# Substitutions in a minibinder against a polysaccharide deacetylase

The target is a polysaccharide deacetylase family protein from Bacteroidota: MWYWVKTSRFVRWLFPHFVWKMPAGERLVYLTFDDGPIPGVTDWVLEQLEQFQAKATFFCIGENVNRHRTVYDKIRAQGHSIGNHTQTHANGWKTDSSEYIQEFEDCQAQLDTKTTLFRPPYGKIRRSQRKQLEKLGTRIIMWDVLSADFDTQISPENCLENVLNNIEDGSIVIFHDSLKAEKNLRYALPRTLEFLQQKGFKAVALTQTCS

The starting design is a minibinder of 94 residues: GFDSDDDDEDVSTPNGRMIRVLKMMANATLRRMNALKKLLADLFDELDEVNANDDGDDDDRRRELKAQIALAKARLGALNARGYVLMRQIDALR

Here is the predicted structure of the unmutated complex.
Amino acid sequence: MWYWVKTSRFVRWLFPHFVWKMPAGERLVYLTFDDGPIPGVTDWVLEQLEQFQAKATFFCIGENVNRHRTVYDKIRAQGHSIGNHTQTHANGWKTDSSEYIQEFEDCQAQLDTKTTLFRPPYGKIRRSQRKQLEKLGTRIIMWDVLSADFDTQISPENCLENVLNNIEDGSIVIFHDSLKAEKNLRYALPRTLEFLQQKGFKAVALTQTCS
Amino acid sequence: GFDSDDDDEDVSTPNGRMIRVLKMMANATLRRMNALKKLLADLFDELDEVNANDDGDDDDRRRELKAQIALAKARLGALNARGYVLMRQIDALR
């Protein structure tokens, strides 16, 4: 599978309604995790973040929250931010807009936090869907750097290089706390956290109730 | 797909009309980039299948796939560079 590891400035410029990257100036990096919570995987991510005194943002699938409530509550208890990732990981390009908004609302009910953070599964959302979510006060969070940890065809070292070669002040970085990504994630995440510490970056969460 | 809201240009002015044209070109560039990303994904999937089969008779196909991948990557880079130029042209008119 081929993908762009670094989101191009042209694409970010074309879609100014989405949040691709946070403002530079404070040496902050925003680690984000999609598709959880998953027992064992998400638990381990939380242990890594705690060891490095880092905070992150978790874009959770509503079905996984329902099935793994204890792991979900642990994310919240440790002070990380929560984002909405639809109820069933819906593809916005293949889902009617009314059904997509229902996917969002079903996930919001599972999250029980009224977060304003949303990331479309696959990065795929229609203009009408975006506009409806924005009217609900929702921010659409995309990314600056893709680890590609889900790609079983790359080495764990290449996954790490995708992150370290492209991270900069204000970067939003996407990982996946999923079984498919676990091998690459277990290699890349601790080494990313160590790199941020050595370079004087601080890993922080996105503000989930931004006004 | 959907790229941007296009209702914020003042087409009563020459600059506003030019920005609208440049935005149409930028959207076309993005559509071509997305098509190449899909092509690359398909080419890599086929290369993975050829490599998994490893019977030696596929060396010519493997070389052809690698050549197509290299060409698609180069085209994608050129389109991204074109997009950057369009971005700068629009910003200069605002």

The site lies mainly along the target's aromatic-rich N-terminal segment. The binder's first helix rests against target Met1, Trp2, Phe10, Leu14 and Phe15, while its second meets Trp2, Trp4, Ser8, Arg9 and Trp13. An acidic loop at the binder's N-terminus reaches target His17 and a basic patch formed by Arg127, Arg130 and Lys131.

All structures and outcomes are computed rather than measured, with each mutant judged by how a structure prediction model scores its interface. Every mutant is made from, and compared with, the best design so far, called the current lead.

## A41D

Q: What happens when Ala41, in the binder's first helix, becomes aspartate?

A: The substitution is expected to enhance affinity. Alanine only grazes target Trp2, whereas aspartate forms a hydrogen bond to its backbone. A loop can leave backbone groups free to bond, which probably makes a short polar side chain useful here. A41D is kept.

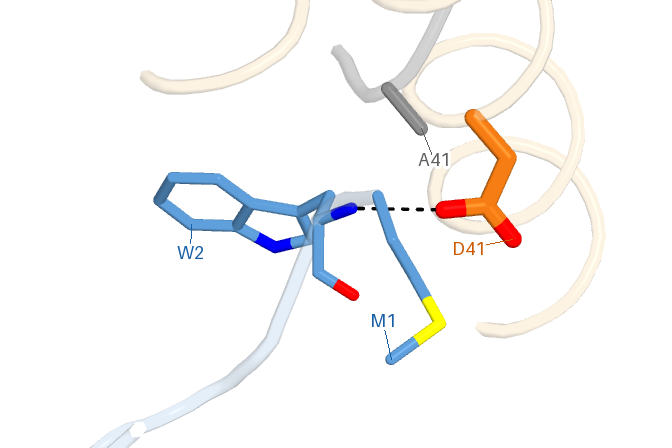
A41D beside target Met1 and Trp2, with the old side chain in gray, the new one in orange and target residues in blue. Each close-up shows one of several predicted models, with close polar atoms joined by dashes; a bond that most other predictions lack is treated as absent in the text.

## F2Y

Q: Does adding a hydroxyl to Phe2, in the binder's N-terminal loop, matter?

A: By the score, it makes little difference. Phenylalanine brushes target Phe15 and tyrosine finds no lasting partner, so there seems to be little contact at stake. The current lead retains Phe2.

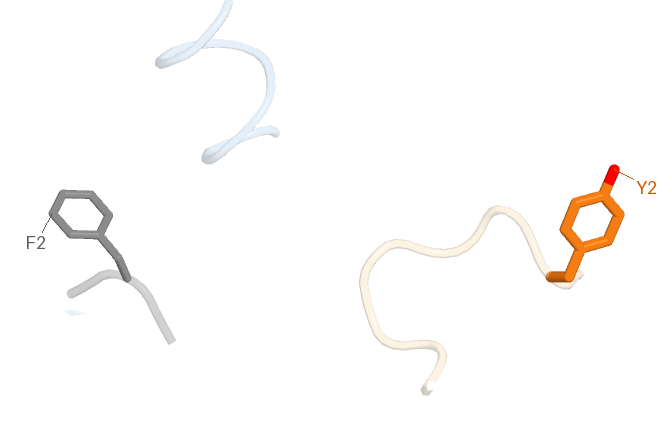
F2Y, with the old binder laid onto the new pose and no target residue near enough to draw.

## D41M

Q: How does methionine compare with Asp41 in the binder's first helix?

A: It is far inferior by the score. Methionine's side chain cannot reproduce aspartate's hydrogen bond to the backbone of target Trp2, and its length may be hard to accommodate. This is an inference, since the mutant cannot be placed reliably on the target. Asp41 stays.

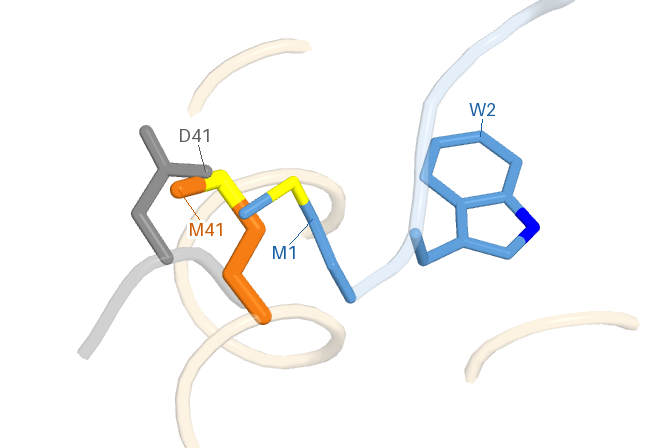
D41M next to target Met1 and Trp2.

## L30Y and F44Y

Q: What comes of putting tyrosine in place of both Leu30 and Phe44 in the binder's first helix?

A: Together they are expected to enhance affinity. Binder Tyr30 preserves leucine's contacts with target Leu14 and Phe15 and adds Val11. Binder Tyr44 lies against target Met1 and Trp2, where the current lead's phenylalanine meets only Trp2. The larger side chains plausibly cover more of this hydrophobic surface, though neither can be credited alone. Both are carried forward.

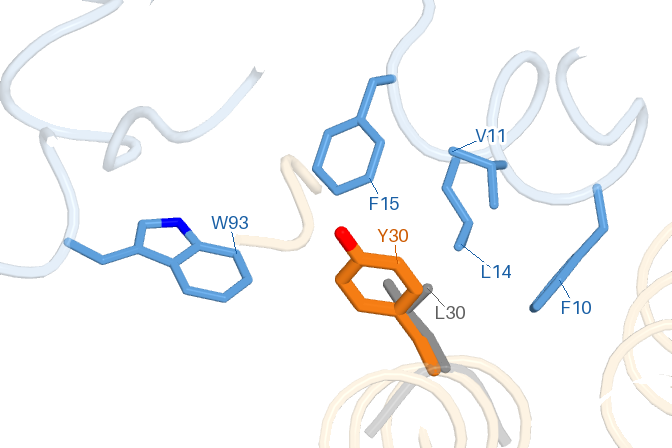
L30Y among target Phe10, Val11, Leu14, Phe15 and Trp93.

## A26S, D41Y and D91A

Q: How does the binder fare with A26S and D41Y in its first helix and D91A in its second?

A: This mutant is expected to reduce affinity greatly. Binder Ser26 lacks alanine's contact with target Phe10, and binder Ala91 loses aspartate's hydrogen bond to target Trp13. The binder adopts a different pose, with Tyr41 against target Trp93 and Arg126 and the bond to the Trp2 backbone gone. Any of these losses could matter, and the mutant is dropped.

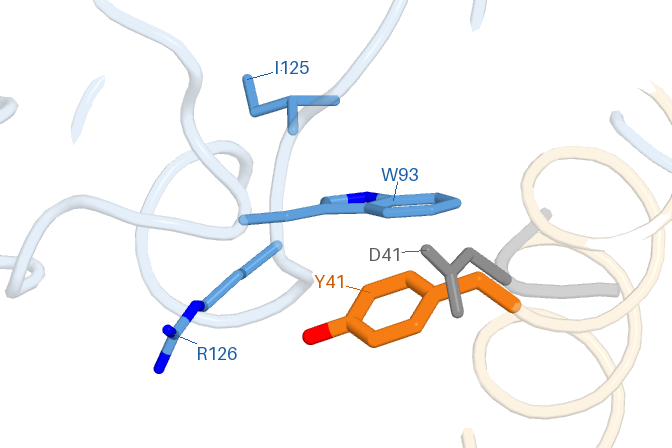
D41Y near target Trp93, Ile125 and Arg126, with the old binder laid onto the new pose.

## D3E, Y84V and M87F

Q: What follows from D3E in the binder's loop, combined with Y84V and M87F in its second helix?

A: The combination is far inferior by the score. Binder Glu3 retains aspartate's salt bridge to target Arg130, loses the one to Arg127 and gains a backbone hydrogen bond with Leu14. Binder Tyr84 and Met87 both lean on target Arg9, but valine merely skims Phe10 and phenylalanine holds only Trp13. Losing Arg9 may contribute, and a new contact between binder Ala26 and target Trp13 evidently does not compensate. None of the three is kept.

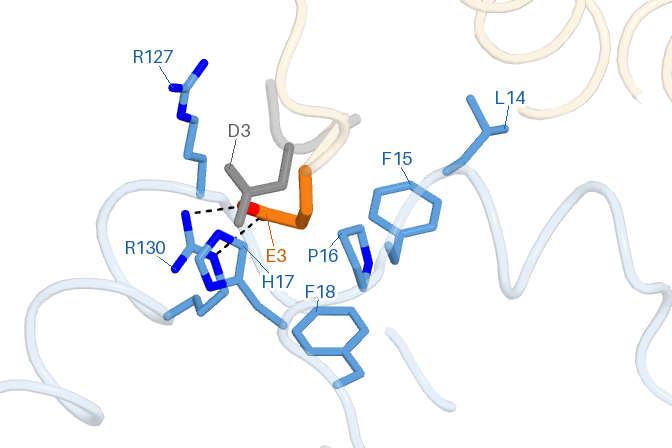
D3E with target residues including Leu14, Phe15, Arg127 and Arg130.

## Y30L, M87Y and D91W

Q: What if Tyr30 in the binder's first helix returns to leucine while the second helix takes M87Y and D91W?

A: A large reduction in affinity is expected. In the current lead, Tyr30 covers target Val11, Leu14 and Phe15, while binder Met87 meets target Arg9 and Trp13 and binder Asp91 bonds to that tryptophan. Two bulky rings might crowd this area, but the mutant has no dependable pose to show the cause. The current lead stands.

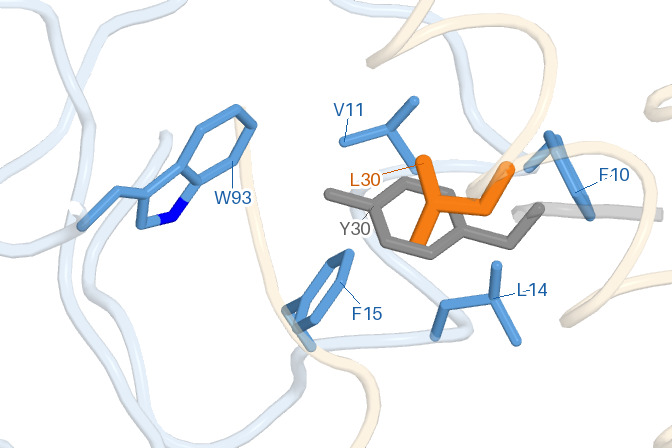
Y30L with target Phe10, Val11, Leu14, Phe15 and Trp93.

## F2E

Q: How does the binder's loop respond when Phe2 becomes a negatively charged glutamate?

A: Predicted affinity is about the same. The ring's contact with target Leu14 gives way to a faint one between glutamate and target Phe15. Binder Ser4 takes over against Leu14, while binder Asp3 loses its salt bridge to target Arg130. The loop appears to rearrange at little net cost, and F2E is not adopted.

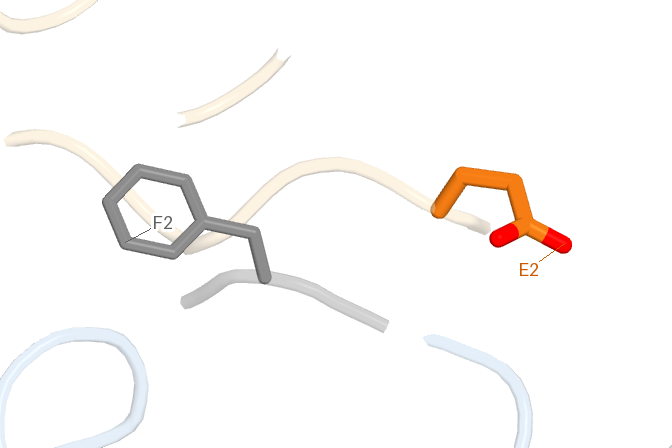
F2E, with the old binder overlaid on the new pose and no target residue close enough to show.

## A26G and L40F

Q: What is the effect of shrinking Ala26 to glycine and enlarging Leu40 to phenylalanine in the binder's first helix?

A: The pair is expected to reduce affinity sharply. Without alanine's methyl group, position 26 hardly reaches target Phe10, while either residue at position 40 sits against target Trp2. Lost packing and glycine's tendency to destabilize helices offer one explanation, although the larger ring could also be responsible. Both are discarded.

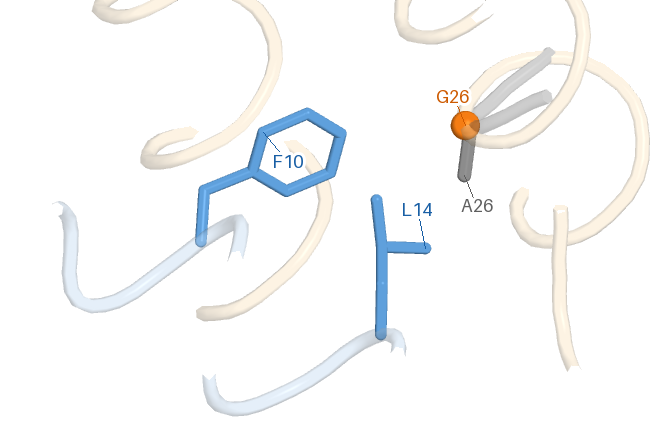
A26G opposite target Phe10 and Leu14.

## K37E

Q: What does reversing the charge of Lys37, in the binder's first helix, do?

A: Glutamate is superior by the score. Like lysine, it lies along target Trp2, but it also forms a hydrogen bond to target Trp4. A carboxylate can accept a bond from a tryptophan NH, as lysine's amino group cannot, which likely explains the gain. K37E joins the current lead.

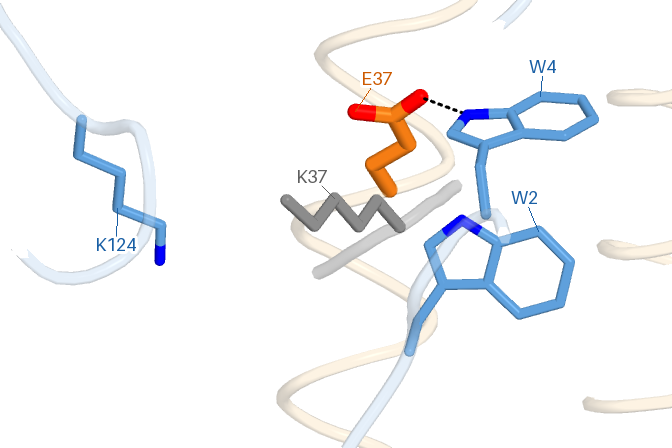
K37E with target Trp2, Trp4 and Lys124.

## Y84Q and M87L

Q: How do glutamine and leucine serve in place of Tyr84 and Met87 in the binder's second helix?

A: By the score, this mutant is inferior. Binder Gln84 trades tyrosine's packing and hydrogen bond with target Arg9 for contact with Phe10 and a bond to its backbone. Leucine keeps methionine's partners, but binder Ile90 and Asp91 let go of target Trp13, which now meets binder Lys23 and Ala26. The new arrangement may hold that ring less well. Neither substitution is retained.

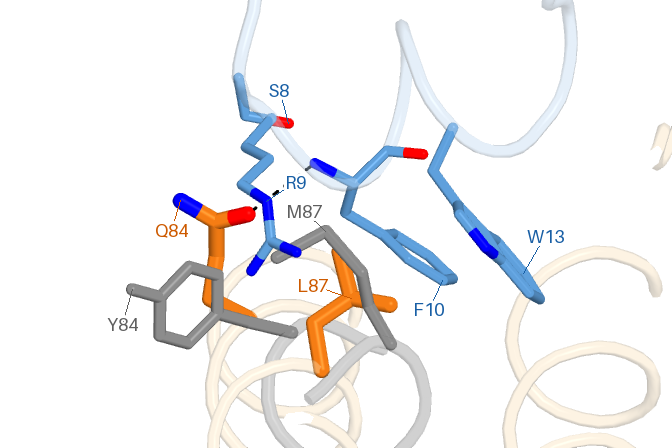
M87L and Y84Q facing target Ser8, Arg9, Phe10 and Trp13.

## D3E, Y84I and I90V

Q: What results when D3E in the binder's loop accompanies Y84I and I90V in its second helix?

A: The three are expected to enhance affinity. Binder Glu3 exchanges aspartate's salt bridges with target Arg127 and Arg130 for a hydrogen bond to the Arg127 backbone. Binder Ile84 gives up tyrosine's hold on target Arg9 and scarcely meets Phe10, while binder Val90 maintains contact with target Trp13.

Meanwhile, binder Phe2 leaves target Leu14 and settles among Phe18, Trp20 and Gly123. Burying this ring may outweigh the lost contacts, though the move cannot be assigned to any one substitution. All three are carried forward.

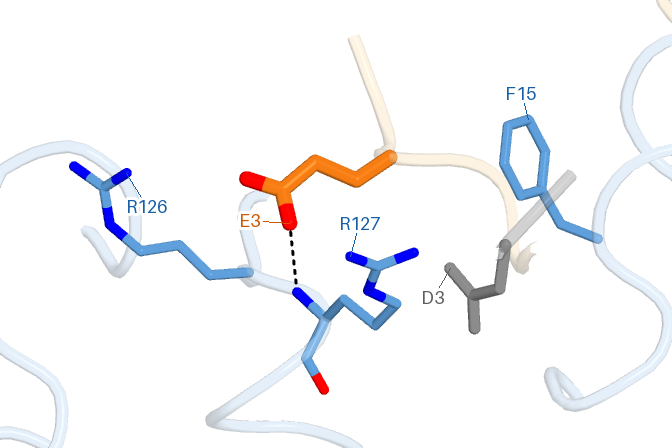
D3E near target Phe15, Arg126 and Arg127, with the old binder laid onto the new pose.

## F2Y and V11T

Q: Do two more polar residues in the binder's loop, from F2Y and V11T, alter the prediction?

A: The score is essentially level. Binder Tyr2 keeps most of phenylalanine's neighbors, losing target Ile125 but bonding to the backbone of Gly123. Binder Glu3 loses its bond to target Arg127, and neither residue at position 11 engages the target consistently. The current lead is unchanged.

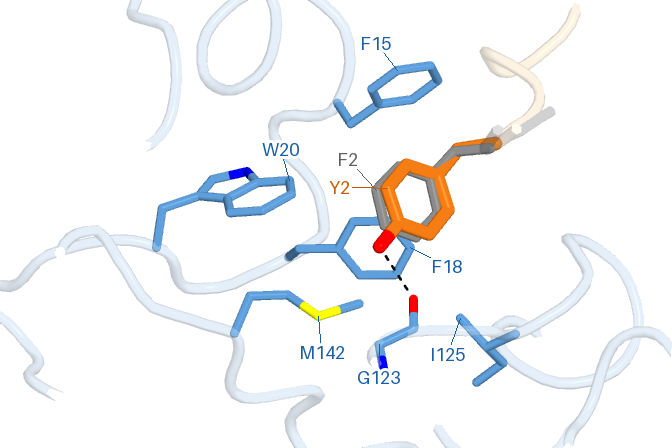
F2Y among target Phe15, Phe18, Trp20, Gly123, Ile125 and Met142.

## F2Y

Q: What does F2Y do by itself in this version of the binder's loop?

A: No appreciable change in affinity is expected. Tyrosine again gains a hydrogen bond to the backbone of target Gly123 and loses contact with Ile125. The bond may only repay the lost packing and the cost of taking a hydroxyl out of water. The binder keeps Phe2.

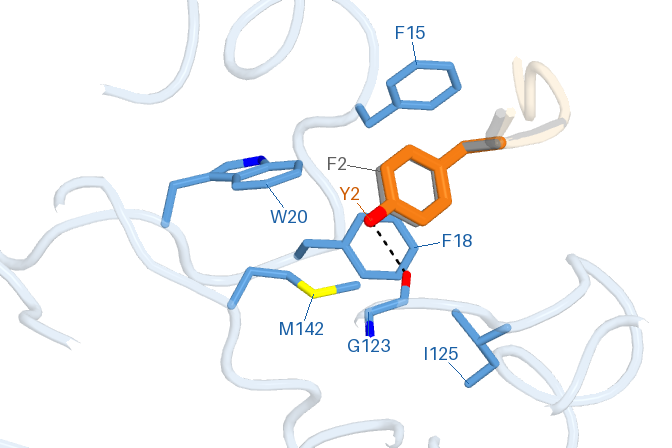
F2Y with target Gly123 and the nearby Phe15, Phe18, Trp20, Ile125 and Met142.

## T29V

Q: How does valine compare with the similarly shaped Thr29 in the binder's first helix?

A: The two are comparable by the score. Both rest against target Phe10, suggesting that shape matters more here than the hydroxyl. Binder Tyr30 loses its own contact with that ring, without an evident net penalty. Thr29 remains.

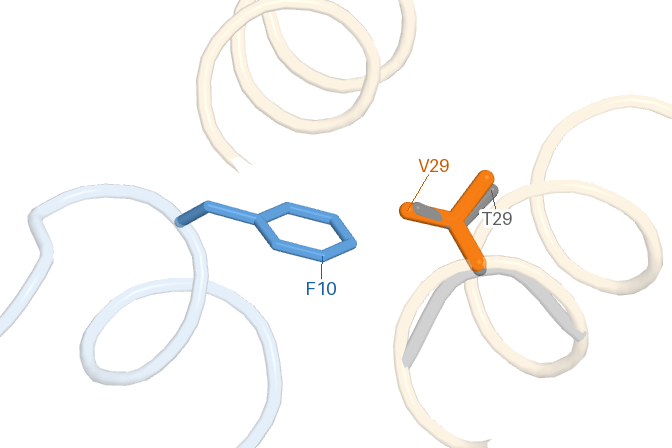
T29V beside target Phe10.

## L76Q, I84V and M87L

Q: What happens when the binder's second helix receives L76Q, I84V and M87L?

A: These substitutions are expected to reduce affinity. Binder Leu76 spans target Trp2 and Trp4, but the more polar glutamine meets only Trp2. Position 84 stays marginal, and binder Leu87 preserves methionine's contacts with target Arg9 and Trp13. The pose also shifts, moving binder Phe2 from target Phe15, Phe18 and Trp20 to Trp13 and Leu14. Poorer hydrophobic packing is a plausible cause, despite a new salt bridge from binder Glu3 to target Arg127. The mutant is set aside.

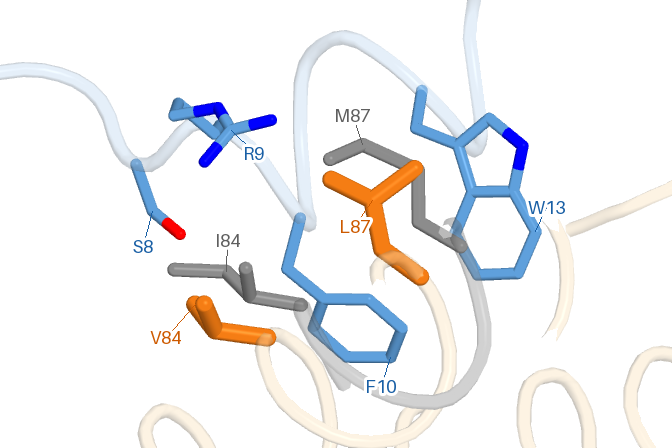
M87L and I84V with target Ser8, Arg9, Phe10 and Trp13.

## A67R

Q: What does a long, positively charged arginine do in place of Ala67 in the binder's second helix?

A: It is expected to leave affinity much as it is. Neither side chain makes lasting contact with the target, so the position probably lies outside the interface. A67R is not kept.

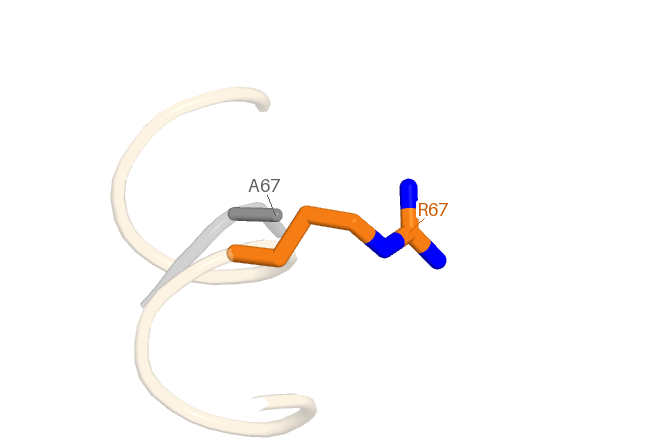
A67R, with no target residue near enough to appear.

## The final design: D3E, L30Y, K37E, A41D, F44Y, Y84I and I90V

The best design overall has this sequence: GFESDDDDEDVSTPNGRMIRVLKMMANATYRRMNALEKLLDDLYDELDEVNANDDGDDDDRRRELKAQIALAKARLGALNARGIVLMRQVDALR

It is far superior to the starting design by the score, and its interface is predicted with confidence.

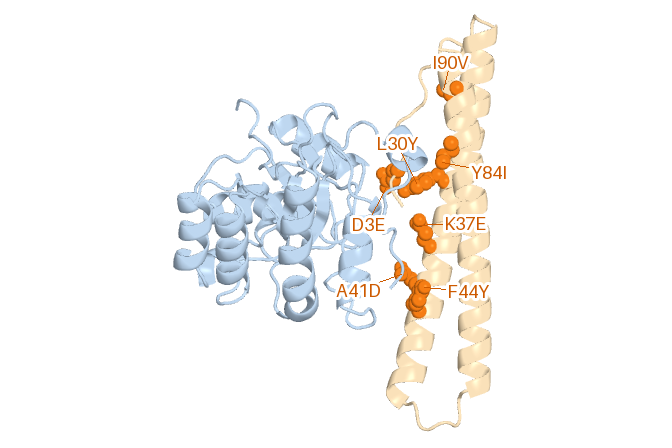
The whole final complex, with the target in pale blue, the binder in pale orange and side chains that differ from the start as orange spheres.

## What this target wants from a binder

The predictions favor hydrophobic cover for the target's aromatic rings, with hydrogen bond acceptors at the edges. Around target Trp2 and Trp4, binder Leu40, Tyr44, Lys73, Leu76 and Asn80 supply the packing. Binder Asp41 and Glu37 supply hydrogen bonds, and they have the clearest support because each improves the score alone.

Along the target's Arg9 to Phe15 stretch, the favored binder has alanine at 26, threonine or valine at 29, tyrosine at 30 and methionine at 33. Its Met87, Val90 and Asp91 hold target Trp13. In the binder's loop, phenylalanine or tyrosine at 2 suits the pocket around target Phe18 and Trp20, while acidic residues at 3 and 5 meet target Arg127 and Arg130.

The predictions argue most directly against methionine at binder position 41. They also suggest caution with tyrosine there, serine or glycine at 26, phenylalanine at 40, glutamine at 76, and replacing Met87 or Asp91. Every mutant carrying one of these is inferior by the score, but each includes other substitutions, so the individual costs remain uncertain.